# Antibody swaps against a bacterial glutathione peroxidase

The target is a bacterial glutathione peroxidase, or possibly one domain of it: MTDVLPDRLCVDPDSPFHDADVLAKGIGVRFKGEEKTNVEEYCVSEGWVRLAVGNRVDRRGKALTVKLQGPVEPYVKGE

The starting antibody Fv, numbered sequentially along each chain, is: VH: EVQLVESGGGLVQPDGSLRLSCAVSGYSFYDYYGINWIRQTPGKGLEWVASVYLDGTTYYNPSVKGRITISRDGSKNTFYLQMNSLRAEDTAVYYCAKLVRGMGQEYFDVWGQGTLVTVSS VL: DIQLTQSPSSLSASVGDRVTITCRASKSIRKDGINYLNWYQQKPGRAPKLLIYAASILESGVPSRFSGSGSGTHFTLTISSLQPEDFATYYCQQAYSLPYTFGQGTKVEIK

Computed backbone of the complex, before any changes:
Amino acid sequence: MTDVLPDRLCVDPDSPFHDADVLAKGIGVRFKGEEKTNVEEYCVSEGWVRLAVGNRVDRRGKALTVKLQGPVEPYVKGE
Amino acid sequence: EVQLVESGGGLVQPDGSLRLSCAVSGYSFYDYYGINWIRQTPGKGLEWVASVYLDGTTYYNPSVKGRITISRDGSKNTFYLQMNSLRAEDTAVYYCAKLVRGMGQEYFDVWGQGTLVTVSS
Amino acid sequence: DIQLTQSPSSLSASVGDRVTITCRASKSIRKDGINYLNWYQQKPGRAPKLLIYAASILESGVPSRFSGSGSGTHFTLTISSLQPEDFATYYCQQAYSLPYTFGQGTKVEIK
Repeated sequence: MTDVLPDRLCVDPDSPFHDADVLAKGIGVRFKGEEKTNVEEYCVSEGWVRLAVGNRVDRRGKALTVKLQGPVEPYVKGE
Repeated sequence: EVQLVESGGGLVQPDGSLRLSCAVSGYSFYDYYGINWIRQTPGKGLEWVASVYLDGTTYYNPSVKGRITISRDGSKNTFYLQMNSLRAEDTAVYYCAKLVRGMGQEYFDVWGQGTLVTVSS
Repeated sequence: DIQLTQSPSSLSASVGDRVTITCRASKSIRKDGINYLNWYQQKPGRAPKLLIYAASILESGVPSRFSGSGSGTHFTLTISSLQPEDFATYYCQQAYSLPYTFGQGTKVEIK
């Protein structure tokens, strides 16, 4: 359960922070000590997550998100 | 611990109406991607019925379009399935389930106990 | 719509047996390296319970005798040594696109 995870990870395949191999491991995210289940992107060093809020998209076809500031801890689920 | 509890099932006449409720506890506003209704008929298995997402958008299985409405109350802790023009094929156990989406995954992690709807013929 | 077909529809097995259940999708449910295939267990009178998501990842608290594998259109759920509490019906489910769809189920019965 202790793989080194990237500082920033995004589910959008067009993002420079996308990493399909890491995502396929099954990544969970704790935010302010609580598990969050709708995370689209996180950044540990900057202390934020982007949460999907619905199935709607912006003008580029990307998920609409809200950004929340706070401590972030990614982890590998199931291993 | 997240818990979902359905209620409102019962016996209803064909072409009748019924409103199911799903009470959700143990989560914050941003702990879910969507609340879904999934029904199970004896011998037919599981069928997804409807979704409502954090931003209030809704989606429906084409098989129920125009007869069923999913909604939520202002507290965002209770979700409803309004069913109109009920038919014998709507007889099923109705579950509400929490949809998880994040980091490239999408699944139903928590389900309620189910509530039985019987449409007499 | 994406159809999921499970095999077998039912089976009888003894405690300690290795059990394998398959799920075939009518088209690929793999996107960007992720297989959108989940497995659920359901006991009579109970709600389904998530076992495996993304084809191969065990949900927290699921015993390690359960495993999932496969990609694209062909997936398997394996129980390495069947226990008394594993007699149940198992469903696969795709989350690739709406409408979400389920396999028809595989009933695992005591021999």

All structures and binding effects described here are predicted by computation, and none has been measured.

## Trial 1: H:Q105L

H:Q105L, in CDR-H3, leaves the calculation indifferent. The glutamine rests against target G26, whereas leucine packs on K77 (H: and L: mark the antibody's heavy and light chains, and unprefixed residues are the target's). Elsewhere, H:Y30 gains contact with K36, but H:D31 loses its salt bridge to that lysine, and packing on A52 and V53 is reduced. These changes may cancel. The starting design remains the parent, the best so far, on which the next swap is made.

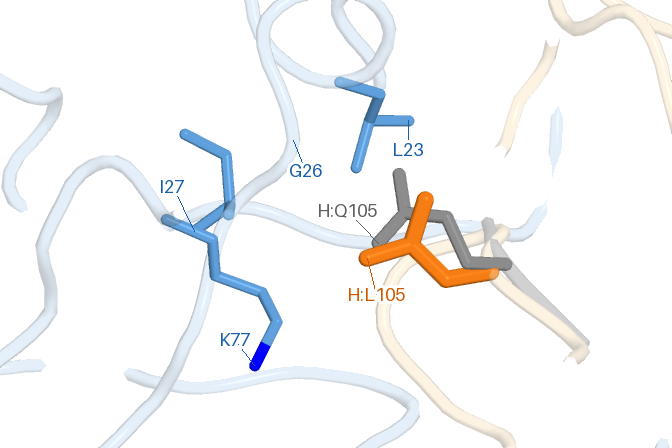
H:Q105L near L23, G26, I27 and K77, with the old side chain gray, the new one orange and target residues blue. Dashes in these pictures mark polar contacts in a single prediction; the discussion ignores those that don't recur across predictions.

## Trial 2: H:D55H

The calculation disfavors H:D55H in CDR-H2. The aspartate lies along the target loop at V53, G54 and R56, with a backbone hydrogen bond to V53 and a salt bridge to R56. Histidine cannot be placed reliably, so its contacts are unknown. A bulkier side chain without the negative charge may suit this spot poorly.

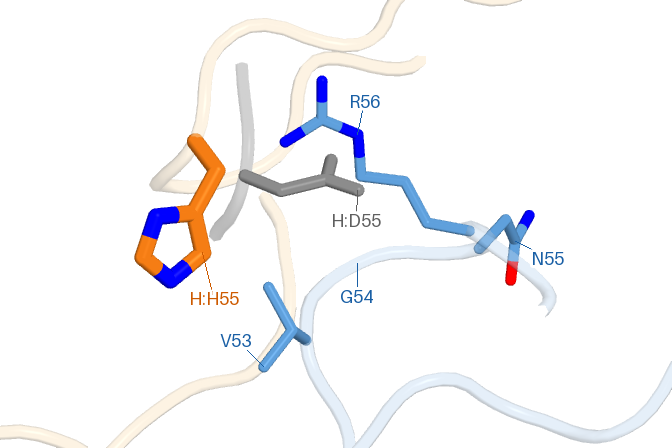
H:D55H with target V53, G54, N55 and R56.

## Trial 3: L:I57M

L:I57M, in CDR-L2, is neither favored nor disfavored. Isoleucine only grazes A24, K25, G26 and K77, while the longer methionine settles against K25 and G26. The added packing brings no predicted benefit, and the parent stands.

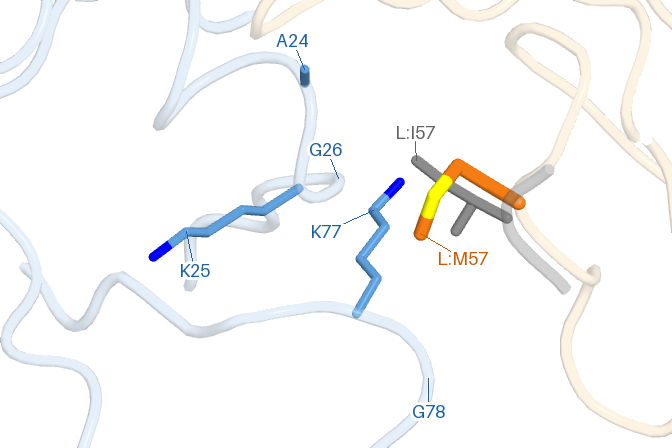
L:I57M with target A24, K25, G26 and K77.

## Trial 4: H:Y53K

H:Y53K, in CDR-H2, is disfavored by the calculation. The tyrosine packs on G54 and N55, and the lysine model is too uncertain to interpret. A flat ring can cover the backbone exposed at a glycine, which a flexible, charged chain probably does less well.

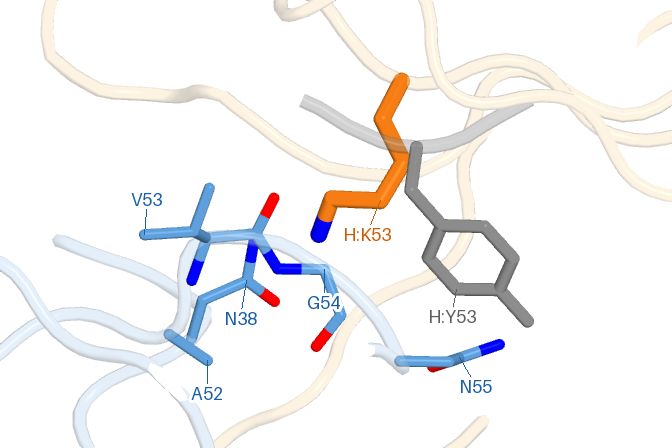
H:Y53K with target N38, A52, V53, G54 and N55.

## Trial 5: H:T57S

The calculation favors H:T57S, making it the new parent. Threonine and serine both pack on R56 from this CDR-H2 position, so the contacts do not explain the gain. Removing a methyl group while keeping the hydroxyl may give the loop more freedom to settle.

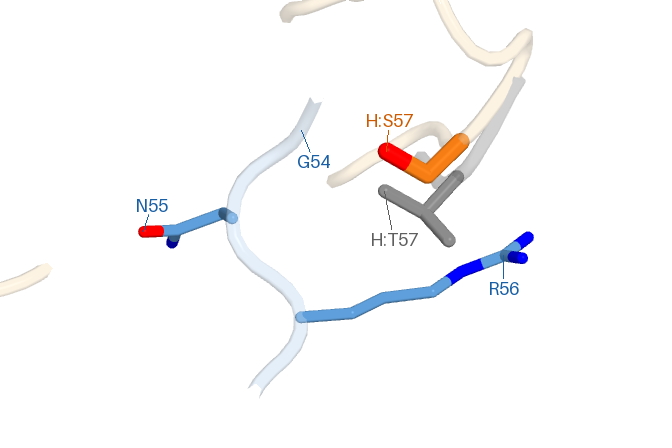
H:T57S with target G54, N55 and R56.

## Trial 6: H:G104F

H:G104F, in CDR-H3, is strongly disfavored. The glycine just brushes V11, and with phenylalanine no dependable pose emerges. Next door, H:M103 sits among hydrophobic target side chains, including L23, I27 and V29. A large ring may lack room here, or the loop may need glycine's backbone freedom to seat the methionine.

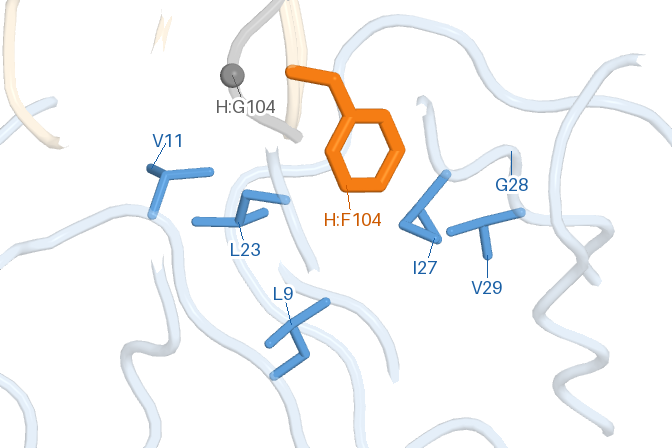
H:G104F with target L9, V11, L23, I27 and V29.

## Trial 7: H:K98I

At the base of CDR-H3, H:K98I is disfavored by the calculation. Lysine makes only glancing contact with T37, and isoleucine has no persistent target contact. So small a loss hardly explains the result. The lysine may also help shape the loop, in a way that a branched hydrophobic residue cannot.

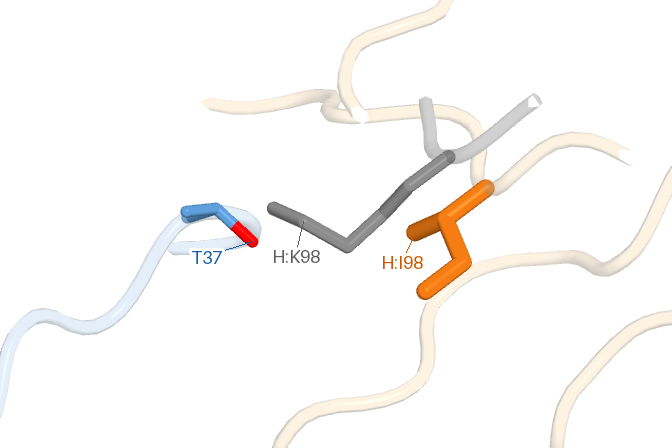
H:K98I with target T37.

## Trial 8: L:G33K

L:G33K, in CDR-L1, is favored and is carried forward. Glycine has no lasting contact with the target, but lysine reaches a helix, packing on A20 and D21 and forming a salt bridge with D21. Its length and positive charge probably both help, extending the interface to an acidic residue.

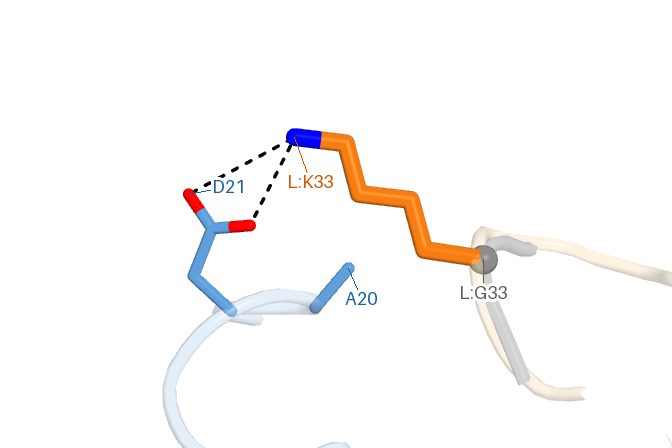
L:G33K with target A20 and D21.

## Trial 9: H:R101I

The calculation has no real preference for or against H:R101I in CDR-H3. In this parent, the arginine hydrogen-bonds to N55 and makes a backbone hydrogen bond with T37. Isoleucine keeps the backbone bond and packs on N38 and R56.

Around it, H:Y53 picks up a hydrogen bond to N55 and H:K98 one to T37, while H:S57 loses its packing on R56 and H:M103 on L9. The backbone may matter more here than the side chain. The parent keeps its arginine.

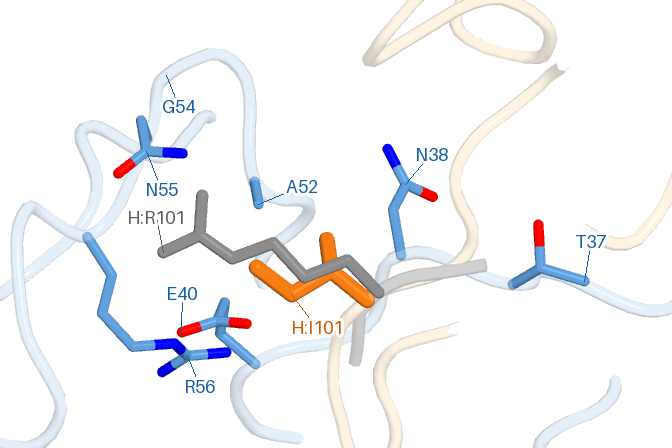
H:R101I with target T37, N38, E40, N55 and R56.

## Trial 10: H:Y59D

H:Y59D, in CDR-H2, is favored by the calculation and joins the parent. Tyrosine packs on N55, whereas aspartate hydrogen-bonds to it. H:S57 now bonds to both the side chain and backbone of N55, and the H:T58 backbone also bonds to that residue, although H:R101 lets go of it. Replacing the ring with a short carboxylate seems to let CDR-H2 gather polar groups around the asparagine, whose amide can both donate and accept hydrogen bonds.

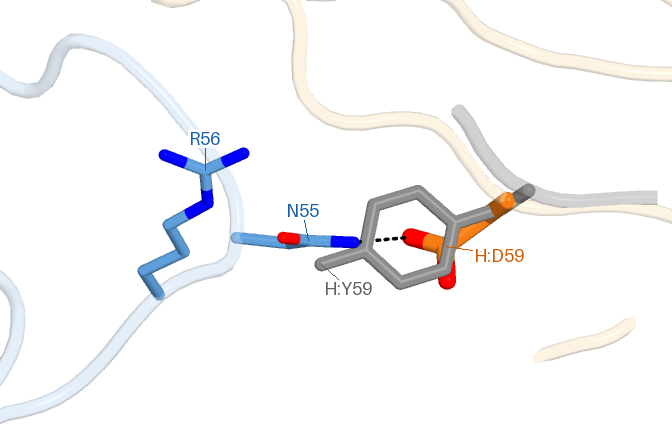
H:Y59D with target N55 and R56.

## Trial 11: H:D55L

The calculation disfavors H:D55L. In this parent, the aspartate packs on V53 and shares a backbone hydrogen bond with it, with no salt bridge to R56. Leucine keeps only the packing. The backbone bonds from H:L54 to V53 and H:T58 to N55 also disappear, as does the bond from H:S57 to the N55 backbone.

New contacts from H:M103 to V11 and H:Q105 to L23 apparently do not compensate. Since histidine is also disfavored, the small, polar aspartate may be supporting the CDR-H2 conformation that matches the target loop.

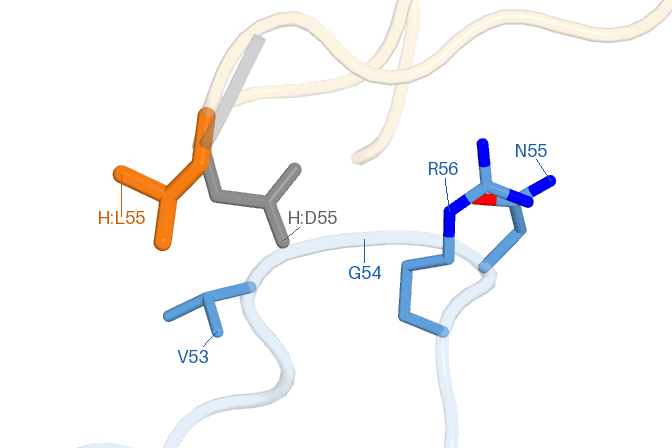
H:D55L with target V53, G54, N55 and R56.

## Trial 12: L:A95S

L:A95S, in CDR-L3, comes out about level with the parent and is not kept. Neither residue makes steady contact with the target, so the added hydroxyl has no evident partner there.

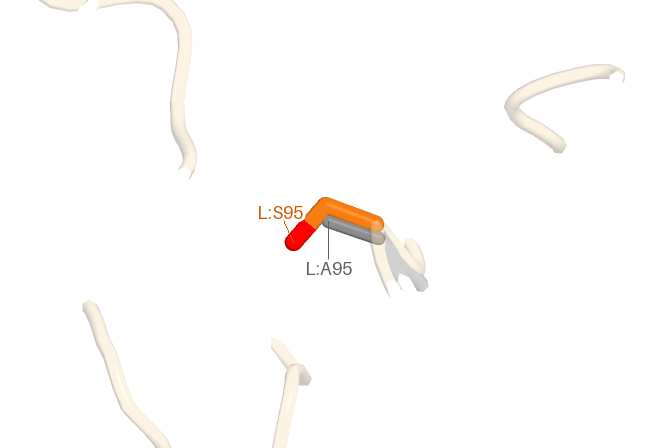
L:A95S, with no target residue close enough to draw.

## Trial 13: H:D31L

H:D31L, in CDR-H1, is neutral in the calculation. The aspartate forms a salt bridge with K36 but also lies near the like-charged E34. Leucine packs on both and preserves the backbone hydrogen bond to T37. Giving up an attraction and a repulsion together plausibly makes an even trade. The aspartate stays.

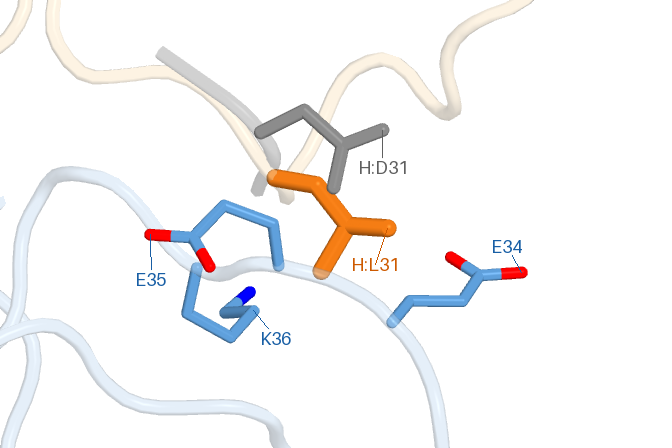
H:D31L with target E34, E35 and K36.

## Trial 14: H:Q105L

Made on the current parent, H:Q105L is favored by the calculation and is adopted. Here the glutamine hydrogen-bonds to K77 and the I27 backbone, while leucine packs on G26 and K77. H:G102 gains a backbone hydrogen bond with T37, as the H:R101 backbone bond to N38 and the H:Y107 bond to K77 are lost.

Leucine may suit the nonpolar stretch of the lysine side chain, but that alone cannot explain the gain, because it also packs on K77 in trial 1. Its value seems to depend on the intervening swaps, though these trials cannot say which.

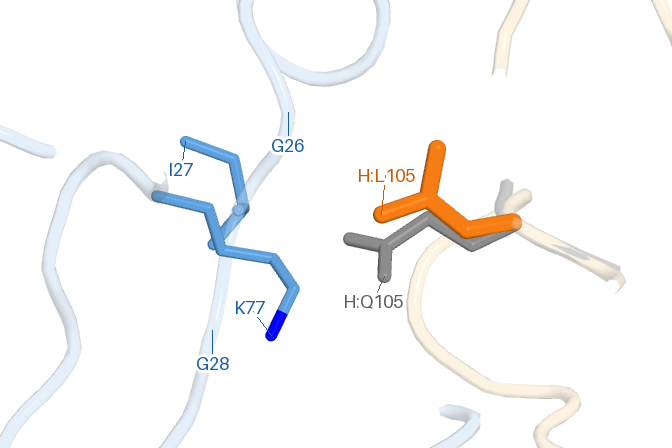
H:Q105L with target G26, I27, G28 and K77.

## Trial 15: H:G34A

The calculation is indifferent to H:G34A in CDR-H1. Neither residue holds a contact with the target. Elsewhere, L:I57 gains packing on K77 and H:G102 loses its backbone bond to T37. The extra methyl appears tolerated, but the parent is unchanged.

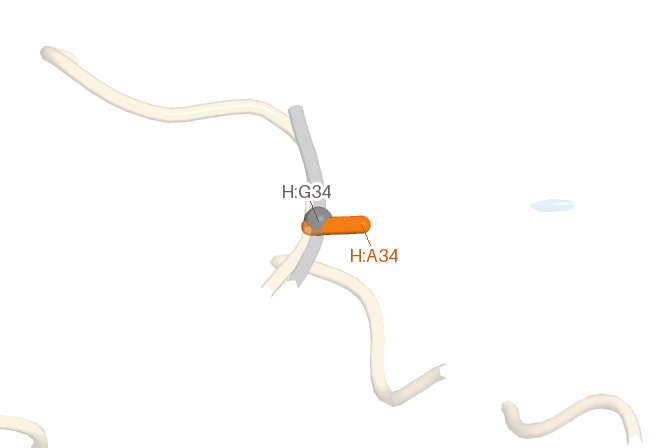
H:G34A, with no target residue within drawing range.

## Trial 16: H:Y30F

H:Y30F, also in CDR-H1, is neither favored nor disfavored. Tyrosine packs on L51, whereas phenylalanine only skims K36, N38 and L51, and the bond between H:G102 and T37 again drops out. Neither the hydroxyl nor close packing on L51 seems critical. The parent retains tyrosine.

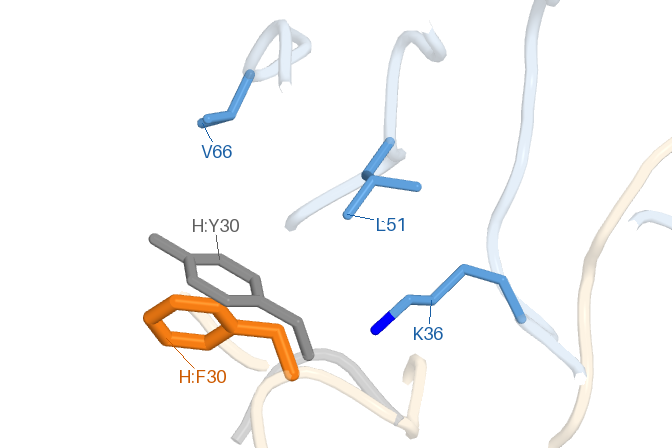
H:Y30F with target K36, L51 and V66.

## The final design

The best design is the parent from trial 14, carrying H:T57S, H:Y59D, H:Q105L and L:G33K. The calculation strongly favors it over the start, and its interface is modelled with confidence.

Its sequence is: VH: EVQLVESGGGLVQPDGSLRLSCAVSGYSFYDYYGINWIRQTPGKGLEWVASVYLDGSTDYNPSVKGRITISRDGSKNTFYLQMNSLRAEDTAVYYCAKLVRGMGLEYFDVWGQGTLVTVSS VL: DIQLTQSPSSLSASVGDRVTITCRASKSIRKDKINYLNWYQQKPGRAPKLLIYAASILESGVPSRFSGSGSGTHFTLTISSLQPEDFATYYCQQAYSLPYTFGQGTKVEIK

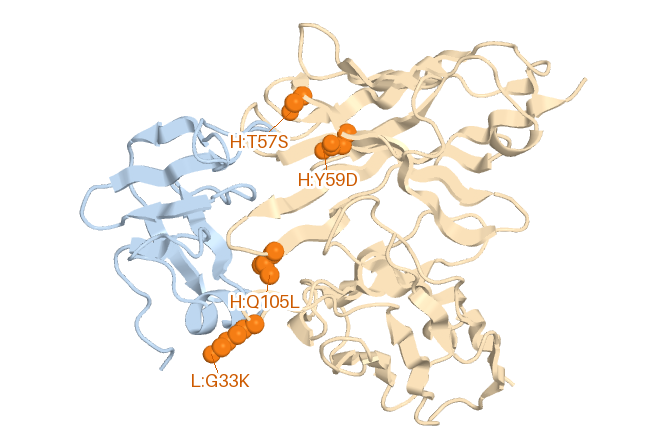
The final complex, with the target pale blue, the antibody pale orange and side chains that differ from the start as orange spheres.

## What this target wants

The predictions favor an interface built around CDR-H3 and CDR-H2. H:M103 packs among L9, L23, I27, V29, V39 and Y42, which suggests a need for a hydrophobic side chain, although no swap tests it. Backbone hydrogen bonds tie H:R101 and H:G102 to T37, and H:M103 to V39. Glycine is preferred at H:G104 and lysine at H:K98, while leucine at H:105 helps only with the earlier swaps in place.

Along the target loop from V53 to R56, the preference is for small polar residues at H:D55, H:S57 and H:D59, with the ring of H:Y53 over G54 and N55. On the light chain, a long, positive side chain at L:33 is favored opposite D21.

The predictions argue against histidine or leucine at H:55, lysine at H:53, isoleucine at H:98 and, above all, phenylalanine at H:104. Extra hydrophobic packing from H:31, H:101 or L:57 is tolerated but brings no computed gain.